Scientist: The surface this nanobody covers is mostly helical, with leucines, alanines, a valine and a tryptophan lying among basic side chains. It belongs to 50S ribosomal protein L22 from a Thermodesulfobacteriota bacterium.

The target sequence is: MAKKNDKPYLLMKAVGALEKHRNLNEKEAFRIATVALQAVGLLRPRTQKLTRWGKILQRRMKISRAKRKRK

The starting nanobody is: QVQLVESGGGLVQAGASLRLSCAASGSIFTSGNSFMGWYRQAPGKQRELVAAIFLKYGVINYADSVKGRFTISRDRAKNMVYLQMNSLKPEDTAVYYCNFIEDILLPGGSSWGQGTQVTVSS

In silico complex, binder last:
């Protein structure tokens, strides 16, 4: 089963930031990031699926990242 | 350390309009992953997101129940965020709060106001 391929980029960015800057383990980082992103309307309630708004924000973040990689 | 003060609430009849204001003590229009949202809470219910904006990207979202009736906007010179509420319904009765989050990817720097009461009579 594909575990991490099912997680949105936006969620994985928040998880990584929490692990690095708050010294949280993976389980707690996922829990906190999920609740926080749900609270601001980026994930659907009780899921880790992006809302339409979450998809728009993620797309804009990915476009910005791709421009930096070009040089 | 940003302090927020909501204003503009009141008692109105169904169909009326109100404009809520959120005044901030510090800059909220910095570059970054900052978020400003309007939430509301009716007695005995959970707080719900009503309207929100990602300040850097200008991405705006509305709850389905208010879409087409409410408009979030901002004024950089006055360091203000507004919620224009048109065609108000009794179901919109609640305390409305603004909330600022400095970085949505690293939560923990959020600020809340004290709330402003909106009451819509039928």
């Amino acid at each position: 089963m594909a575990k991490k391929n099912d997680k949105p980029y936006l969620l994985m960015k928040a998880v990584g930031a929490l692990e690095k800057h708050r010294n949280l383990n993976e389980k707690e980082a996922f829990r906190i990031a999920t609740v926080a992103l749900q609270a601001v309307g980026l994930l659907r309630p009780r899921t880790q699926k992006l809302t339409r708004w979450g998809k728009i924000l993620q797309r804009r973040m990915k476009i910005s990242r791709a421009k930096r990689k070009r040089k | 350390q940003v302090q927020l003060v909501e204003s503009g609430g009141g008692l109105v009849q169904a169909g009326a309009s109100l404009r809520l204001s959120c005044a901030a003590s510090g800059s909220i229009f910095t570059s970054g992953n900052s978020f400003m949202g309007w939430y509301r809470q009716a007695p005995g219910k959970q707080r719900e997101l009503v309207a929100a904006i990602f300040l850097k990207y200008g991405v705006i979202n509305y709850a389905d129940s208010v879409k087409g009736r409410f408009t979030i906007s901002r004024d950089r010179a006055k360091n203000m965020v507004y919620l224009q509420m048109n065609s108000l319904k009794p179901e919109d009765t609640a305390v409305y709060y603004c909330n600022f989050i400095e970085d949505i990817l690293l939560p923990g720097g959020s600020s809340w106001g004290q709330g402003t009461q909106v009451t819509v009579s039928s």

Colleague: Every structure and outcome here is a computed prediction, with no experimental check. Numbering runs sequentially along each chain, without an antibody scheme. Substitutions are always in the nanobody, and each variant is built on the running best and compared with it.

Scientist: In CDR3, L105 rests on the target's K13, A14 and M61, and L106 on its A17, L18, H21 and R22. What do L105W and L106T do?

Colleague: The variant scores below the start. W105 keeps its partners and adds the target's L10, but T106 makes no lasting contact. Threonine is probably too short and polar to replace that leucine, though the two effects cannot be separated.

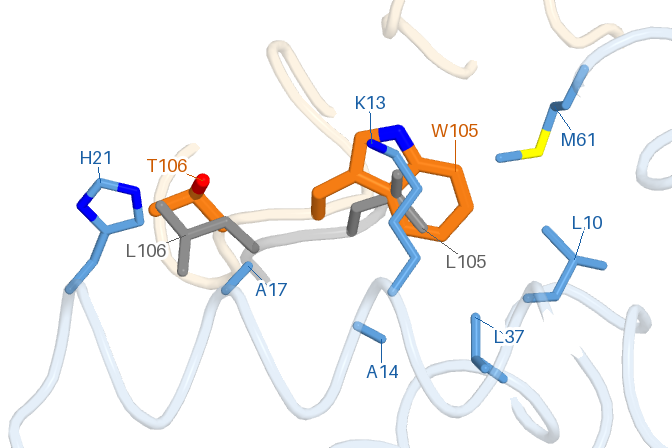
L105W and L106T near target residues L10, K13, A14, A17 and M61, with old side chains gray, new ones orange and the target's blue. Dashes in these pictures mark polar contacts in a single prediction; the discussion ignores those that don't recur across predictions.

Scientist: What about F35I, Y57K and L106I? F35 in CDR1 touches the target's V40. Y57 in CDR2 lies against its L57, R60 and M61, with a backbone hydrogen bond to R60.

Colleague: They are predicted to be very damaging. No reliable placement of the nanobody emerges, so there are no contacts to identify a culprit.

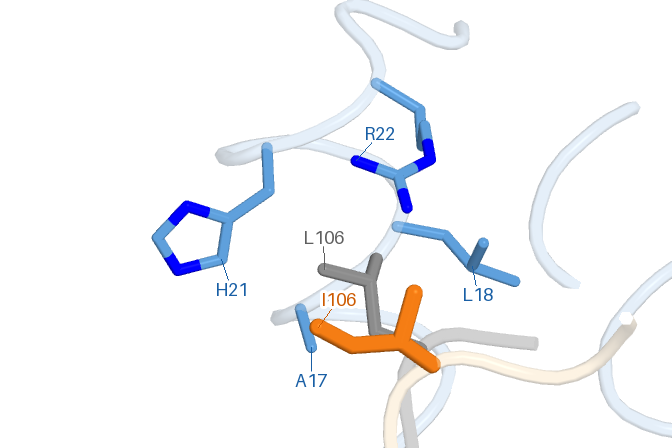
L106I beside the target's A17, L18, H21 and R22.

Scientist: And Y57R, I101Y and L105V? Besides the two contact residues, that changes I101 in CDR3, which only grazes the target's V40.

Colleague: This scores far below the start, again without a dependable pose. Both variants put a positive charge near the target's R60, so repulsion is plausible but unproven.

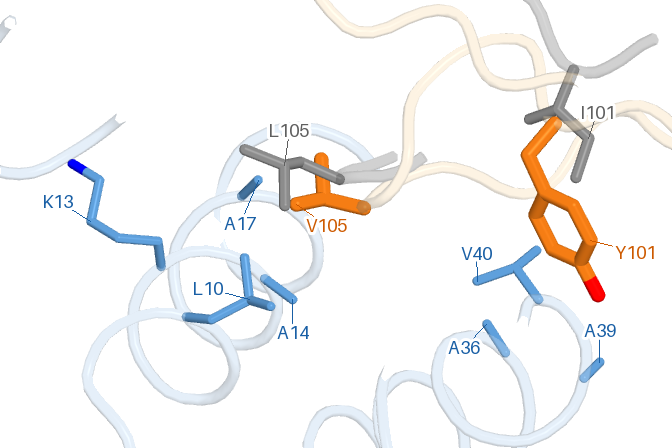
L105V and I101Y with target residues including K13, A14, A39 and V40.

Scientist: Suppose Y57S removes the ring lying on the target's R60, and I104L changes a CDR3 residue that brushes its L37, L42 and L57?

Colleague: That is predicted to bind worse. S57 has no stable contact, L104 lightly meets the target's L10, A17 and L57, and the nanobody shifts. Serine probably cannot replace tyrosine's broad packing surface, although I104L may contribute.

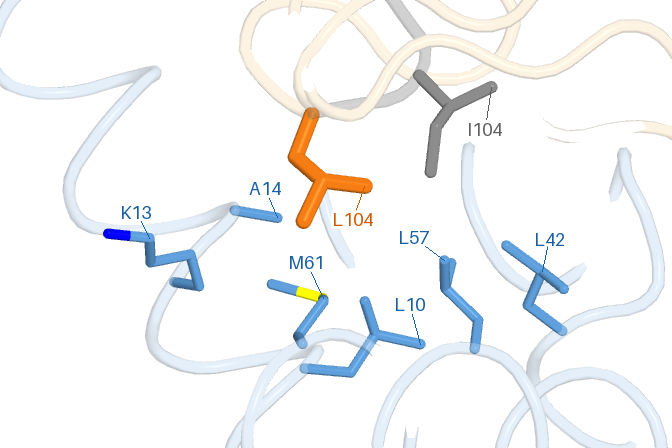
I104L among target residues including L10, L42 and L57.

Scientist: How do F35H and F54Y fare? F35 covers the target's V40, and F54 in CDR2 sits against its L42, W53 and L57.

Colleague: They score below the start. H35 loses steady contact, and Y54 retains only the target's L57. The nanobody's K56 also comes near the target's like-charged R68. More polar rings may suit this greasy patch poorly, at least in this combination.

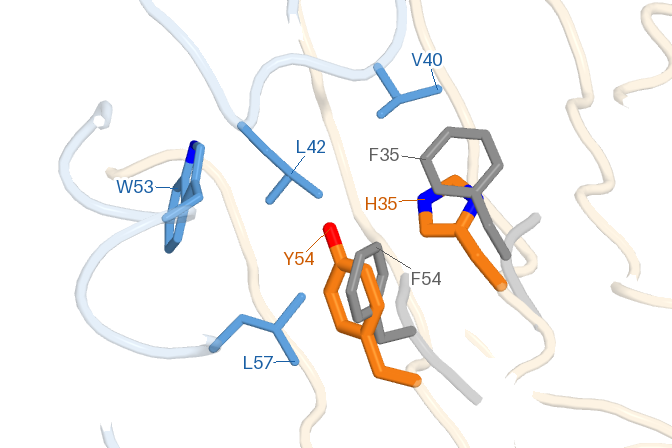
F54Y and F35H with the target's V40, L42, W53 and L57.

Scientist: What happens with G32R and G58N? G32 in CDR1 has no regular partner, and G58 in CDR2 just reaches the target's R60.

Colleague: The pair is predicted to be advantageous and becomes the running best. R32 makes no steady contact, but N58 forms a backbone hydrogen bond with the target's R60, and the nanobody's F54 gains the target's V40. The new bond is a likely contributor, though neither substitution is tested alone.

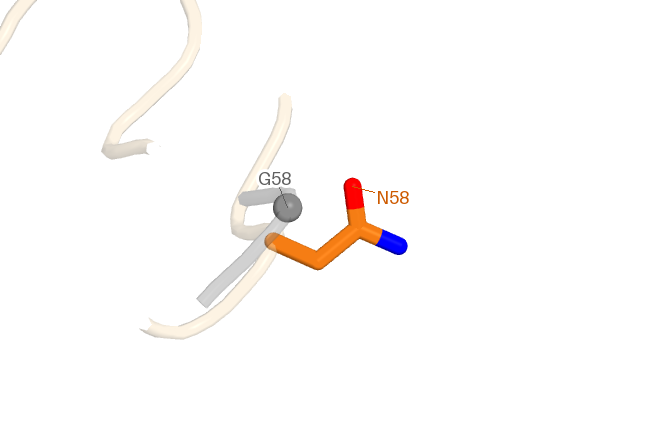
A close-up of G58N in the nanobody.

Scientist: With those kept, what about F35T and L106D? F35 still covers the target's V40, and L106 now supplements its packing with a backbone hydrogen bond to the target's R22.

Colleague: Binding is predicted to be worse. D106 forms a salt bridge with the target's R22 and touches its A17, but loses its L18 and H21. T35 hardly reaches the target, and N58's hydrogen bond disappears. A charge pair apparently does not repay those losses.

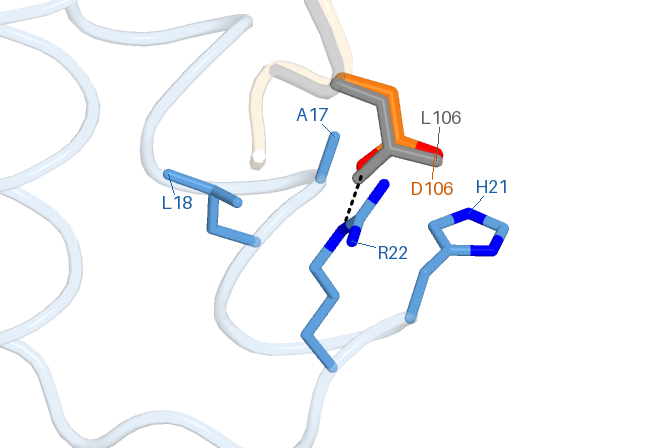
L106D facing the target's A17, L18, H21 and R22.

Scientist: Take V59F and P107E. V59 in CDR2 contacts the target's I56, L57 and R60. P107 in CDR3 meets its L18 and A36, with a backbone hydrogen bond to its R22.

Colleague: The variant scores far below the running best and has no trustworthy pose. Phenylalanine might crowd the helix, or glutamate might bring charge into a nonpolar spot, but both are guesses.

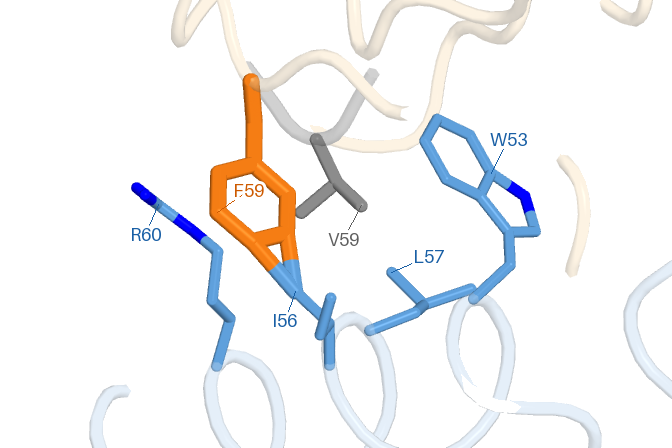
V59F beside the target's W53, I56, L57 and R60.

Scientist: And F35I with I60V? One replaces the ring on the target's V40, the other a CDR2 residue that skims its W53.

Colleague: Together they are predicted to be damaging. I35 touches the target's V40 and W53, while V60 stays marginal. However, the nanobody's F54 loses the target's V40 and L42, and Y57 loses the target's L57. Other contacts form, so the cause is unclear, though a branched residue at 35 may unsettle its neighbours.

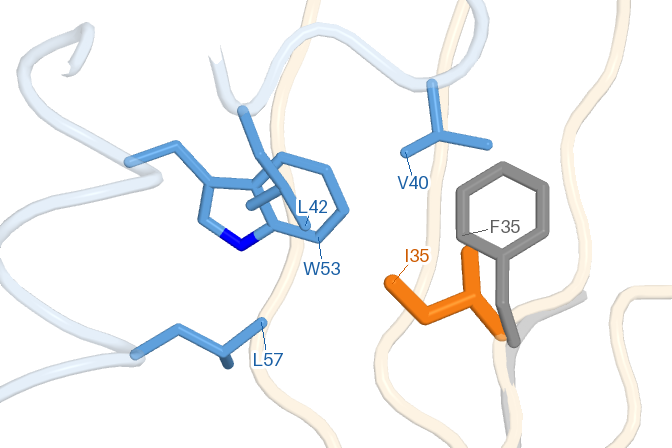
F35I with the target's V40, L42, W53 and L57.

Scientist: What does L105T do alone, at the leucine lying on the target's K13, A14 and M61?

Colleague: It scores below the running best. T105 only brushes the target's K13, A14 and A17, and a new salt bridge from the nanobody's D64 to the target's R52 does not compensate. The site seems to favor a longer nonpolar side chain, which can reach the alanine and the lysine's hydrocarbon stem.

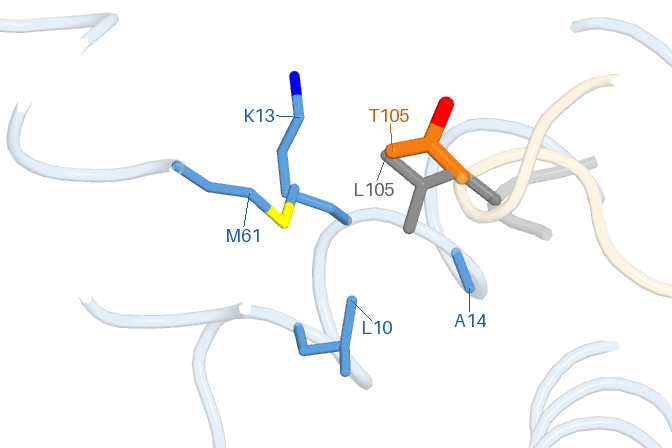
L105T near the target's L10, K13, A14 and M61.

Scientist: And F54I alone? That phenylalanine currently contacts the target's V40, L42 and L57.

Colleague: It is predicted to bind better and is carried forward. I54 sits against the target's W53 and L57. The nanobody's F35 and A52 also settle onto that tryptophan, although its N61 loses a hydrogen bond there. A smaller, still hydrophobic residue probably lets the neighbours close around the ring.

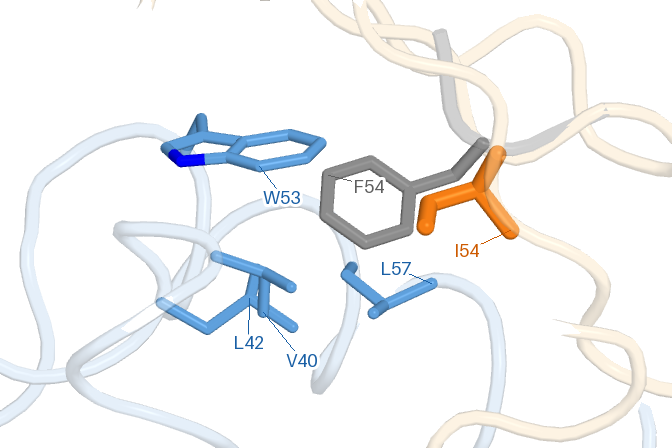
F54I among the target's V40, L42, W53 and L57.

Scientist: I104 makes only glancing contact with the target's A14, L37, L42 and L57. How does I104P fare?

Colleague: It scores far below the running best. P104 rests on the target's L57, and the nanobody's Y39 and I101 engage the target's V40. But F35 loses both its partners and Y57 its backbone hydrogen bond. Proline restricts the backbone, so it may reshape CDR3 and disturb the wider interface.

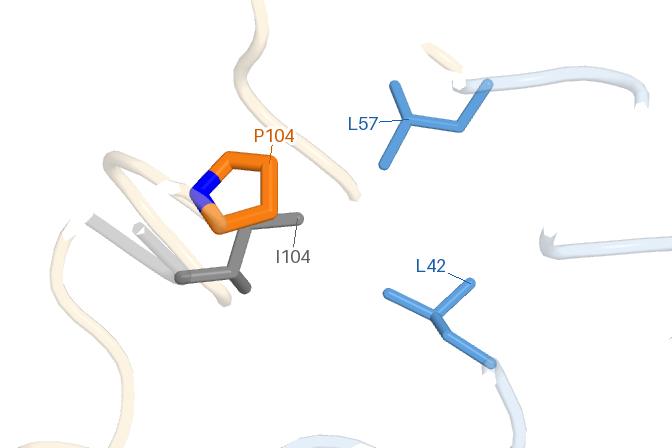
I104P beside the target's L42 and L57.

Scientist: What of I101V and P107R? I101 grazes the target's V40, while P107 lies on its L18 and A36 and bonds to its R22.

Colleague: The prediction is much worse binding. V101 has no steady contact, R107 keeps only the target's A36, and neighbouring L106 loses the target's L18 and R22. The proline may hold that leucine in place, though I101V could share the blame.

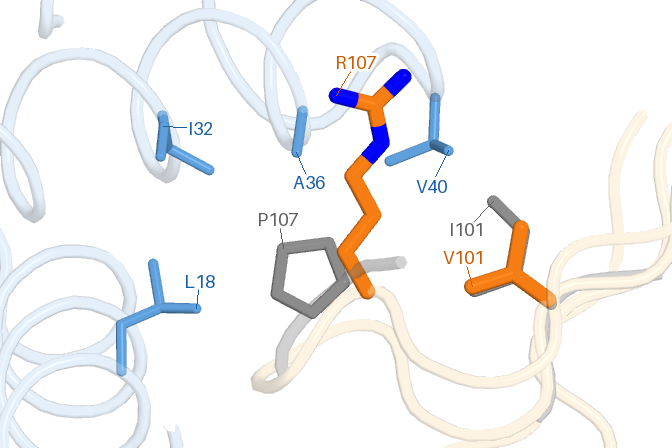
P107R and I101V with the target's L18, I32, A36 and V40.

Scientist: Then L106Y by itself, where leucine spans the target's A17, L18, H21 and R22?

Colleague: That is predicted to be severely damaging. Y106 misses the target's L18 while keeping the others, and the nanobody's Y57 loses the target's L57. A flat ring probably cannot fit where leucine's branched tip does.

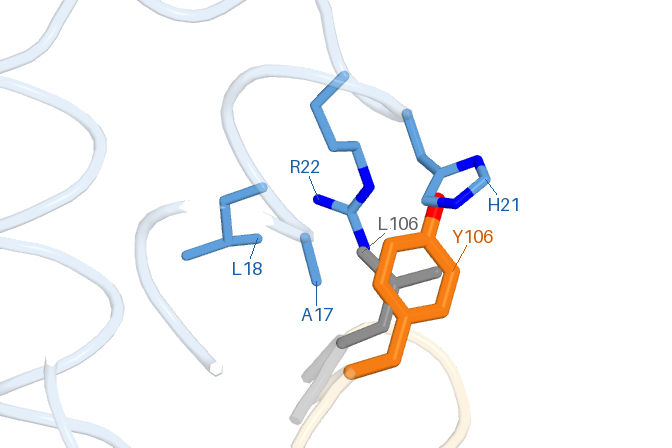
L106Y against the target's A17, L18, H21 and R22.

Scientist: How about L105V with P107G, changing the leucine on the target's K13, A14 and M61 and the proline on its L18 and A36?

Colleague: This scores far below the running best. V105 now meets the target's A14 and L18, G107 has no lasting contact, and L106 loses the target's A17. Smaller side chains and a looser backbone plausibly undermine the loop together.

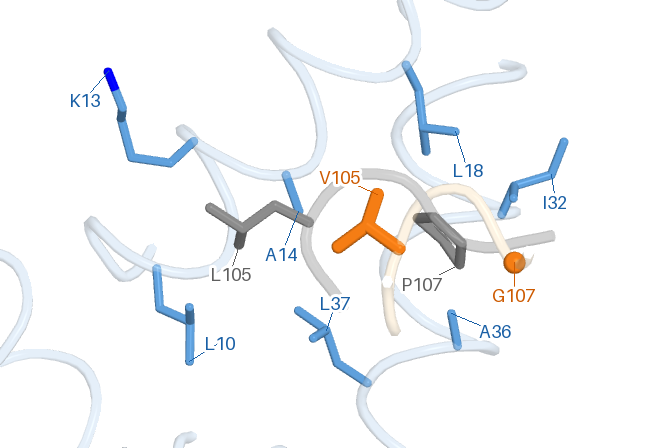
L105V and P107G with target residues including K13, A14, L18 and A36.

Scientist: Neither K56 in CDR2 nor S110 in CDR3 touches the target consistently. What comes of K56Y and S110N?

Colleague: They are predicted to be tolerated, scoring about level, and the running best stays. Y56 skims the target's S64, while N110 remains unengaged. The nanobody's R32 now lies against the target's R68 despite their like charges, and L105 and P107 lose the target's M61 and L18 respectively. Both edited positions seem peripheral.

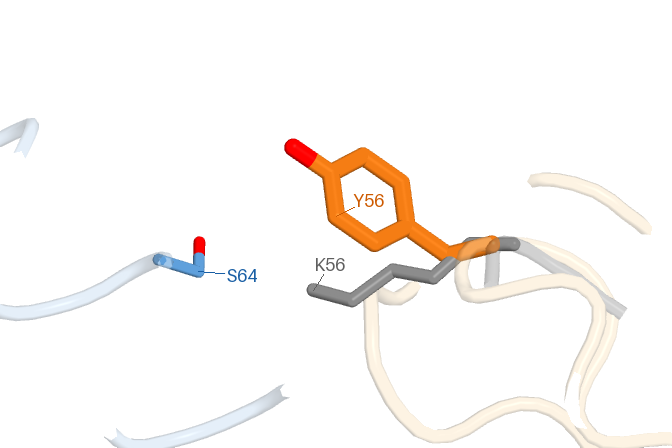
K56Y near the target's S64.

Scientist: And T30S, F35Y and K56Y together? T30 in CDR1, like K56, has no steady partner, while F35 rests on the target's V40 and W53.

Colleague: This scores above the running best and replaces it. Y35 keeps both partners, S30 makes no stable contact, and Y56 again skims the target's S64, with the same shifts at R32, L105 and P107. Since K56Y brings no gain alongside S110N, F35Y is a plausible contributor, preserving the ring while adding a hydroxyl. Still, the contacts do not explain the gain, and T30S cannot be excluded.

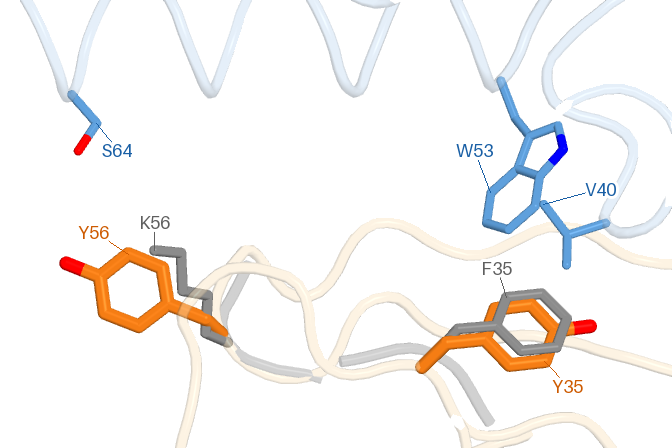
F35Y and K56Y with the target's V40, W53 and S64.

Scientist: Which design is best overall?

Colleague: That one, carrying T30S, G32R, F35Y, F54I, K56Y and G58N. It scores far above the start, and its interface is confidently predicted.

Its sequence is: QVQLVESGGGLVQAGASLRLSCAASGSIFSSRNSYMGWYRQAPGKQRELVAAIILYYNVINYADSVKGRFTISRDRAKNMVYLQMNSLKPEDTAVYYCNFIEDILLPGGSSWGQGTQVTVSS

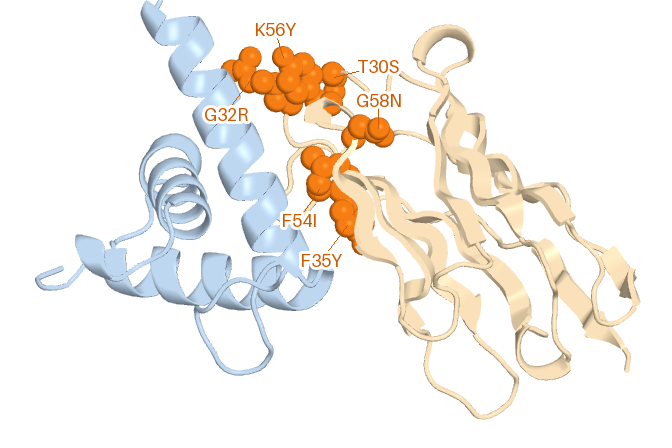
The final complex, with the target pale blue, the nanobody pale orange and side chains that differ from the start as orange spheres.

Scientist: So what does this target want from a binder?

Colleague: The predictions favor closely fitted hydrophobic side chains, supported by backbone hydrogen bonds to the target's R22 and R60. In CDR3, that means leucines at 105 and 106 against the target helix from K13 to R22, followed by proline at 107. Around the target's V40, W53 and L57, they favor tyrosine or phenylalanine at nanobody position 35 and isoleucine over phenylalanine at 54. Near the target's R60, they favor the nanobody's Y57, N58 and V59.

They argue against proline at 104, threonine at 105 and tyrosine at 106, each damaging alone. Charged residues at 57, 106 or 107 and smaller residues at 35 also look best avoided, although that evidence comes only from combined substitutions.